The target is a Cyanovirin-N domain-containing protein from Ceratobasidium theobromae, and the binder is a 66-residue minibinder.

Target sequence: MSFSRTSRNISLNGSTLRAECQRRDGSWGSWSEINTNNFLGNIDGEFQWGDANWTLTARSPSLSGSVLTATLQRRDQSWAPPTSIDLDENIANIDGTLTYQVSLQYDWRKV

Starting binder sequence, the first incumbent: DALDALMQQLLNLIQEFRANPSAMSSRKKSRMRRLFRRLKRFIRAGGSSPEERRFYRYARRTMRKL

The two are predicted to dock like this:
Amino acid sequence: MSFSRTSRNISLNGSTLRAECQRRDGSWGSWSEINTNNFLGNIDGEFQWGDANWTLTARSPSLSGSVLTATLQRRDQSWAPPTSIDLDENIANIDGTLTYQVSLQYDWRKV
Amino acid sequence: DALDALMQQLLNLIQEFRANPSAMSSRKKSRMRRLFRRLKRFIRAGGSSPEERRFYRYARRTMRKL
Repeated sequence: MSFSRTSRNISLNGSTLRAECQRRDGSWGSWSEINTNNFLGNIDGEFQWGDANWTLTARSPSLSGSVLTATLQRRDQSWAPPTSIDLDENIANIDGTLTYQVSLQYDWRKV
Repeated sequence: DALDALMQQLLNLIQEFRANPSAMSSRKKSRMRRLFRRLKRFIRAGGSSPEERRFYRYARRTMRKL
């Protein structure tokens, strides 16, 4: 599932992803926002679907198409090299609405 | 084992709560509280691993918002 191929004017402001999303009938005009802090986090310098609040320990976020890049803080407080995640992995456009697909659960040991 | 299952169940509920806090039923919130109390008792009893203590602190952050 994805959103980027059926969306335009895609932007990220803080944790809020915004796009004009094409409806199932092919029409445009549906603006949608989704708060990525509700389902995307940082575990030890890596993005993690199903976690939360990635922006609190991130620097220099940028978005290129659906690909989010940022510098994330590790557990030891050091900063990882810039890393990326493709938001198309778990965000979809469902009839004009940005929708988070609940990702596969990760092992509790990872946290 | 029972503790491993407990921690995984609690993590799954935490993920659900974070994704949509207002949609989570009071029954599920009560389950989260019960699982967390069991984890806390285990941690306080001693003998826990560094991984288990780290998970406890991780879960506690969400429980404070519940």

Every structure and every binding outcome described here is computed; none has been measured.

p.Ala2Arg/p.Ala5Asn/p.Lys28Arg on the binder: predicted binding is down vs. the incumbent, which is kept. Ala2 and Ala5 lie on helix 1 and Lys28 on helix 2, and in the incumbent's model none of them has a steady contact with the target. The variant's own placement is too uncertain to read new contacts from. No lost contact accounts for the result, and the three substitutions cannot be separated.

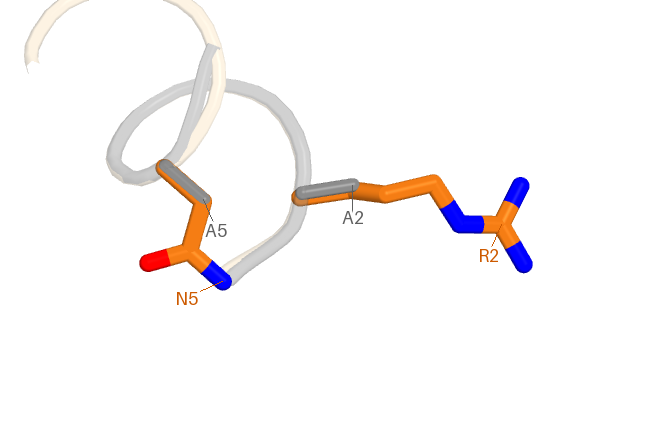
Close-up of p.Ala2Arg and p.Ala5Asn, old side chains gray and new ones orange, with the variant laid onto the incumbent's pose and no target residue close enough to be drawn. Throughout, dashed lines are the polar contacts of just the one model drawn; the description keeps to bonds found in a majority of the models.

The p.Asp4Met/p.Gln15Asn/p.Ala19Tyr variant's predicted affinity for the target decreases by a large margin, and the incumbent stands. All three positions are on helix 1. Asp4 hydrogen-bonds to the target's Trp108 and forms a salt bridge with its Arg109; Gln15 rests against Gly50 and Tyr106; Ala19 only grazes Asn38. The model gives no reliable pose for the variant. Methionine carries no charge, so loss of the salt bridge to Arg109 is a likely contributor, though the other two changes may matter as well.

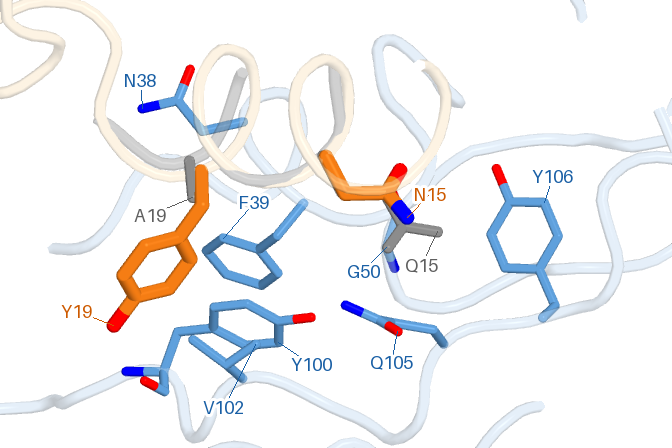
Close-up of p.Gln15Asn and p.Ala19Tyr, with target residues including Asn38, Gly50, Gln105 and Tyr106.

On this prediction, p.Arg18Glu would make binding weaker, by a plain margin, and the incumbent is retained. Arg18, on helix 1, forms a salt bridge with the target's Asp51 and also touches Ala52. This substitution stands alone, so the effect belongs to it. The new pose is not dependable, but the charge argument is simple: glutamate is negative, like Asp51, so an attraction has probably been exchanged for a repulsion.

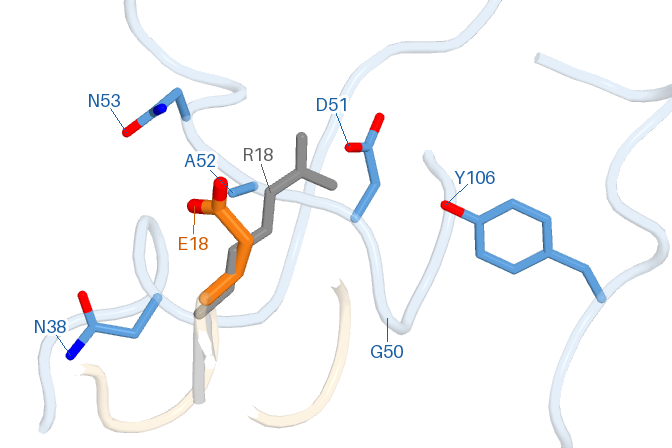
Close-up of p.Arg18Glu, with target residues including Asn38, Gly50, Asp51 and Ala52.

Entry: p.Leu3Met/p.Met7Asn/p.Gln15Leu, binder against the target, is a predicted regression from the incumbent, and a large one; nothing is carried forward. On helix 1, Leu3 has no steady target contact, Met7 lies against the target's Trp108, and Gln15 against Gly50 and Tyr106. The variant's contacts cannot be read with confidence. Asparagine is polar where methionine is greasy, so it probably suits the aromatic face of Trp108 less well, but the share of each substitution remains unknown.

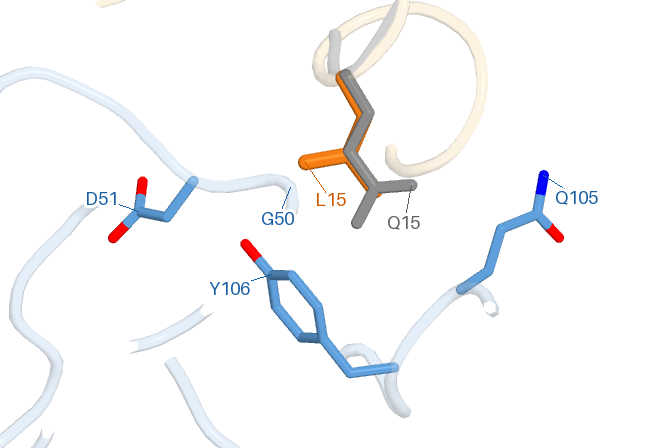
Close-up of p.Gln15Leu, with target residues Gly50, Asp51, Gln105 and Tyr106.

The sequence containing p.Gln8Met/p.Leu11Ile/p.Phe55Trp is predicted to bind the target much more loosely, so the incumbent remains. Gln8, on helix 1, hydrogen-bonds through its side chain to the backbone of the target's Tyr106 and Trp108. Leu11, a turn further on, packs against the same two residues, and Phe55 of helix 3 covers Trp108 and Val111. No trustworthy pose emerges for the variant. Methionine cannot replace glutamine's hydrogen bonds, which may explain part of the loss; the two hydrophobic exchanges are not isolated.

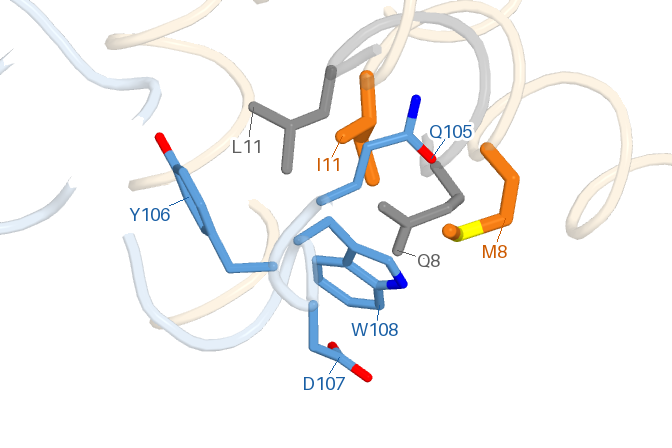
Close-up of p.Gln8Met and p.Leu11Ile, with target residues Gln105, Tyr106, Asp107 and Trp108.

p.Gln8Tyr/p.Leu11Lys/p.Glu51Asp likely makes the binder, relative to the incumbent, a far looser binder, and it is set aside. Gln8 and Leu11 have the roles just described, while Glu51, on helix 3, packs on the target's Trp108. The variant again lacks a dependable pose. Lysine places a charge where leucine offered a hydrophobic surface to Tyr106 and Trp108, a plausible source of trouble, although the combination does not prove it.

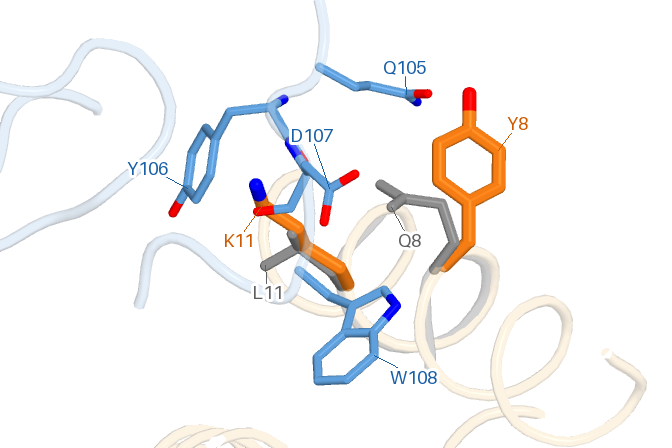
Close-up of p.Gln8Tyr and p.Leu11Lys, with target residues Gln105, Tyr106, Asp107 and Trp108.

p.Asn12Leu/p.Glu52Met/p.Arg54Trp on the binder: predicted binding is down vs. the incumbent, which keeps its place. Asn12, on helix 1, touches the target's Gln105, and Glu52, on helix 3, touches Trp108. Arg54, also on helix 3, packs on Arg75 and Val111 and hydrogen-bonds to the backbone of Arg109 and Val111, despite its like charge close to Arg75. The variant's pose is unclear. Tryptophan would remove the like charge but is unlikely to reproduce both of arginine's hydrogen bonds; the net effect of each change is unresolved.

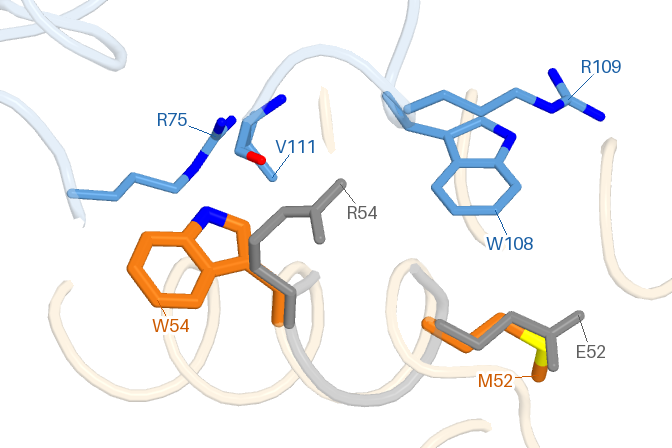
Close-up of p.Glu52Met and p.Arg54Trp, with target residues Arg75, Trp108, Arg109 and Val111.

The p.Ala2Arg variant's predicted affinity for the target is maintained, and the incumbent is not replaced. Here the substitution near the start of helix 1 is tested by itself. Neither the alanine nor the arginine makes a steady contact with the target. A side chain that reaches nothing probably adds little and costs little, which fits the unchanged result.

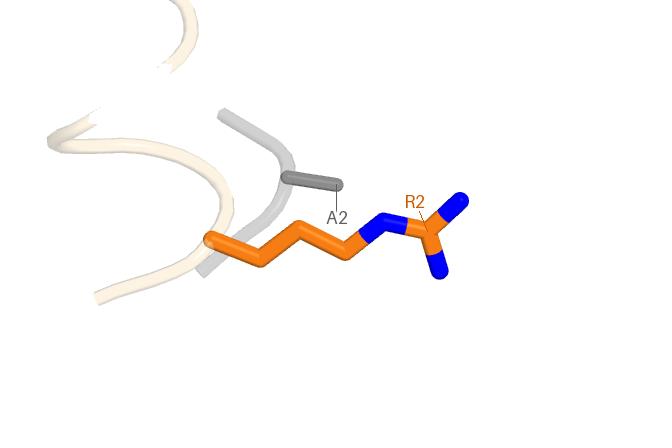
Close-up of p.Ala2Arg, with no target residue close enough to be drawn.

On this prediction, p.Gln9Asn/p.Arg27Val/p.Lys28Arg would make binding much stronger, and the variant becomes the new incumbent. None of the three original side chains had a steady target contact. The binder now sits differently on the target. Asn9, on helix 1, packs on Trp49 and hydrogen-bonds to its backbone. On helix 2, Val27 packs on Val67 and Ser84, while Arg28 forms a salt bridge with Asp86, hydrogen-bonds to the backbone of Asp88 and lies against Glu89. Elsewhere, Ala5 gains contact with Gln48 and Leu11 with Asp107 and Val111, whereas Arg18 gives up its salt bridge with Asp51. An arginine among acidic residues is a good match of charge, but the new pose and three substitutions arrive together, so none can claim the gain.

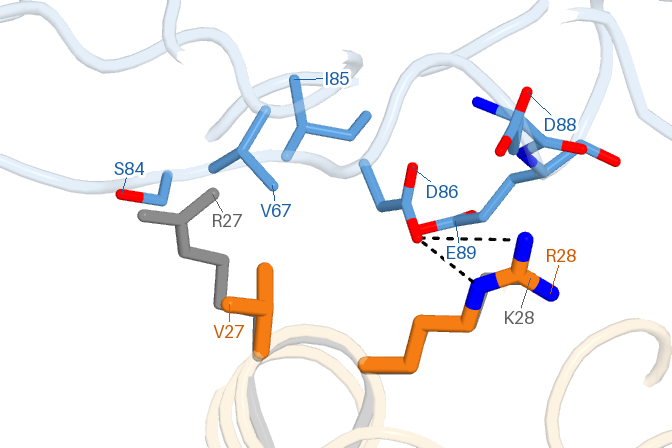
Close-up of p.Arg27Val and p.Lys28Arg, the old binder laid onto the new pose, with target residues including Val67, Ser84, Asp86 and Glu89.

Entry: p.Arg28Gln, binder against the target, is a predicted regression from the incumbent, which is kept. This single substitution tests the newly placed arginine. Gln28 still touches the target's Asp86, but the salt bridge is gone, along with the contacts to Asp88 and Glu89. Asn9 picks up a hydrogen bond to Gln48, and Val27 a contact with Ile85, without rescuing the prediction. Glutamine is neutral, so the lost charge pairing is the likeliest reason.

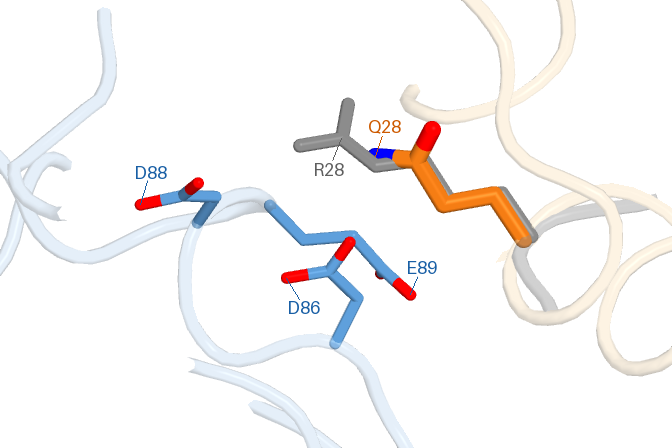
Close-up of p.Arg28Gln, with target residues Asp86, Asp88 and Glu89.

The sequence containing p.Ala5Ile/p.Glu52Lys/p.Phe55Ile is predicted to bind the target far more loosely, and the incumbent holds. Ala5, on helix 1, touches the target's Gln48; on helix 3, Glu52 packs on Trp108 and Phe55 on Trp108 and Val111. The variant has no pose firm enough to interpret. Isoleucine lacks phenylalanine's aromatic ring, so contact with Trp108 may suffer, but the other two changes could contribute equally.

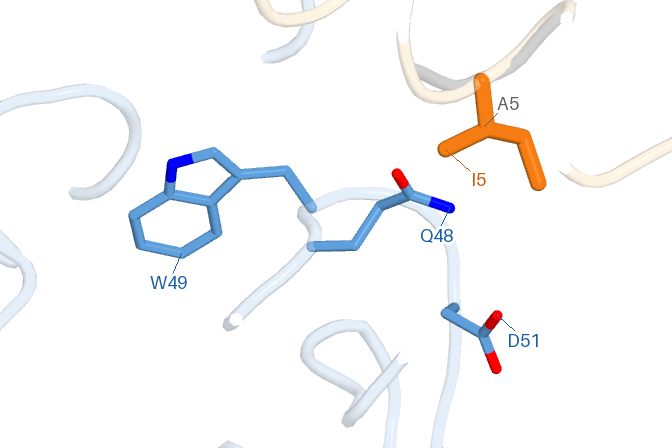
Close-up of p.Ala5Ile, with target residues Gln48, Trp49 and Asp51.

p.Leu13Ile likely makes the binder, relative to the incumbent, neither tighter nor looser, and it is not carried forward. Position 13, on helix 1, packs on the target's Glu89 with either side chain. At a distance, Glu51 gains contact with Trp108 and Arg34 loses a hydrogen bond to Thr83. Leucine and isoleucine have the same size and similar hydrophobicity, which plausibly explains the even result.

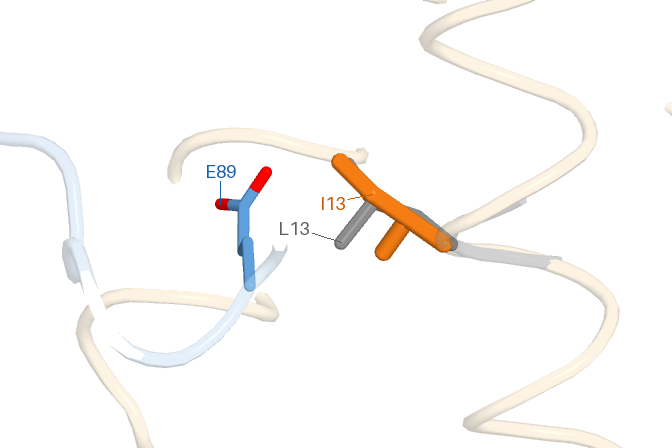
Close-up of p.Leu13Ile, with target residue Glu89.

p.Ala5Asn on the binder: predicted binding is up vs. the incumbent, by a plain margin, and this variant takes over. Ala5 touched only the target's Gln48. Asn5 keeps that contact, adds Gly50, and hydrogen-bonds to the backbone of Gly50. Nearby, Ala2 now packs on Ile43, and its own backbone hydrogen-bonds to Gln48. The substitution is alone, so the gain is its own; a polar side chain able to hydrogen-bond where alanine could not is the probable cause.

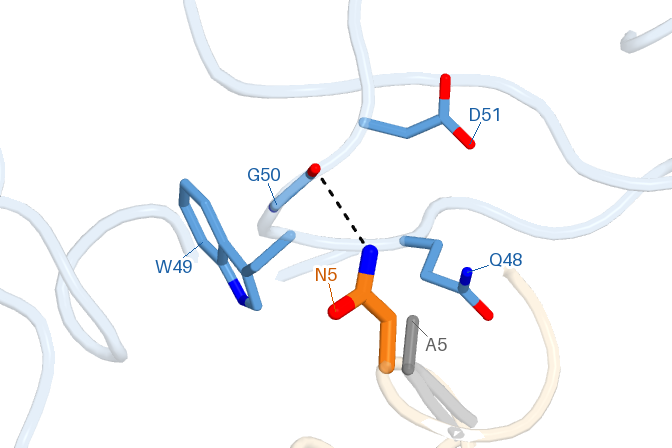
Close-up of p.Ala5Asn, with target residues Gln48, Trp49, Gly50 and Asp51.

The p.Ala2Arg/p.Glu52Gly/p.Tyr58Ala variant's predicted affinity for the target decreases, and the incumbent stays. Arg2 still packs on the target's Ile43 but loses the backbone hydrogen bond to Gln48 and comes near Arg75, a like charge. On helix 3, Gly52 scarcely meets Trp108, and Ala58 scarcely meets Val111, where glutamate and tyrosine had packed. Smaller side chains leave less surface for contact, a likely part of the loss, though the three effects are not separated.

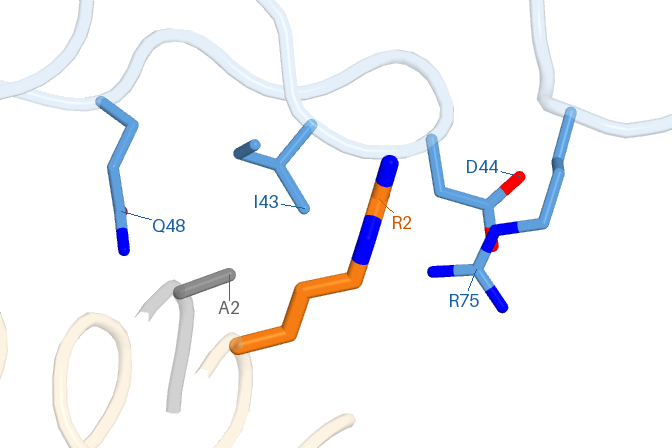
Close-up of p.Ala2Arg, with target residues Ile43, Asp44, Gln48 and Arg75.

On this prediction, p.Arg31Met/p.Arg34Gln/p.Arg38His would make binding far weaker, and the incumbent is unchanged. These helix 2 arginines are heavily engaged. Arg31 forms salt bridges with the target's Glu46 and Glu89, and Arg34 forms another with Glu46 and a hydrogen bond to Thr83. Arg38 hydrogen-bonds to the backbone of Ile43 and Asp44. In the variant all three positions lose steady contact, the pose shifts, and Asn5 leaves Gln48. Removing positive charge opposite two glutamates probably weakens the hold, but the contribution of each arginine is unknown.

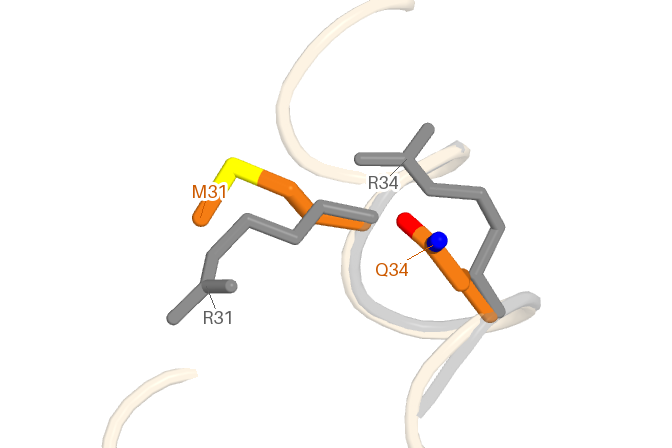
Close-up of p.Arg31Met and p.Arg34Gln, the old binder laid onto the new pose, with no target residue close enough to be drawn.

Entry: p.Met7Trp/p.Arg31Asn/p.Arg38His, binder against the target, is a large predicted regression from the incumbent, which remains in place. Trp7 still packs on the target's Trp108. Asn31, however, only brushes Ile43, Glu46 and Gln48, and His38 has no steady contact. The pose shifts again, and Asp4 and Ala2 lose packing on Trp108 and Ile43 respectively. Asparagine is short and neutral, so it cannot restore Arg31's salt bridges, a likely factor within an unresolved combination.

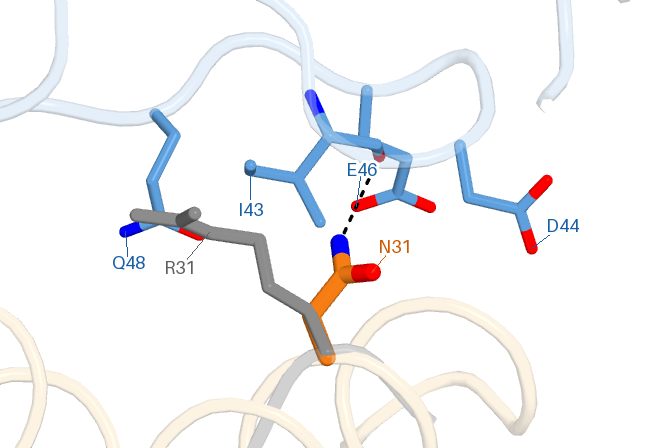
Close-up of p.Arg31Asn, the old binder laid onto the new pose, with target residues Ile43, Asp44, Glu46 and Gln48.

The best design overall is therefore the p.Ala5Asn variant, which also carries p.Gln9Asn, p.Arg27Val and p.Lys28Arg. It is predicted to bind far better than the starting design.

Sequence of the best design: DALDNLMQNLLNLIQEFRANPSAMSSVRKSRMRRLFRRLKRFIRAGGSSPEERRFYRYARRTMRKL

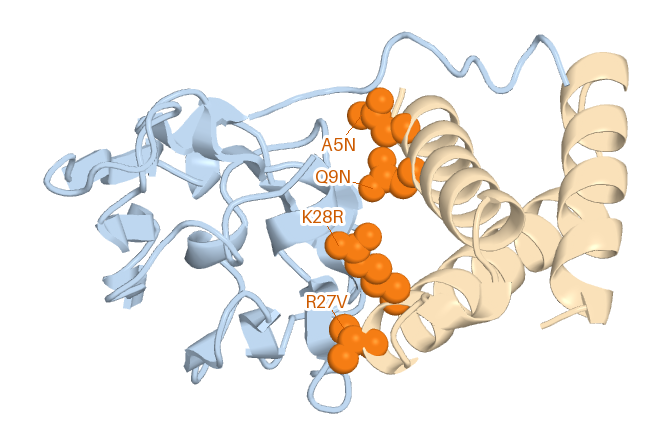
The whole complex, target pale blue and binder pale orange, with the side chains that differ from the starting design, at positions 5, 9, 27 and 28, shown as orange spheres.

For this target, the predictions favor a binder that presents positive charge from helix 2. Arg28 beside the target's Asp86 has the clearest support, since glutamine there weakens predicted binding on its own. Arg31, Arg34 and Arg38 face Glu46, Glu89 and nearby backbone; replacing them in groups is costly, though no single one has been isolated.

On helix 1, position 5 favors a small polar side chain, asparagine, that can reach the backbone of Gly50. Asn9 makes a similar contact with Trp49, but its own value is untested. Position 13 accepts leucine or isoleucine. Position 18 should not be made negative in the starting pose; in the shifted pose its salt bridge with Asp51 is absent, so its importance there is open.

Around the target's Trp108 and Val111, the model relies on hydrophobic Met7, Leu11 and Phe55, with Asp4 pairing with Arg109 and Gln8 holding backbone. Changes here fared poorly in every combination tried, which advises caution without proving that any one residue is essential. What the predictions most advise against is removing positive charge opposite the target's acidic residues; trimming helix 3 contacts, or placing a charge where Leu11 packs, also looks unwise, with less certainty.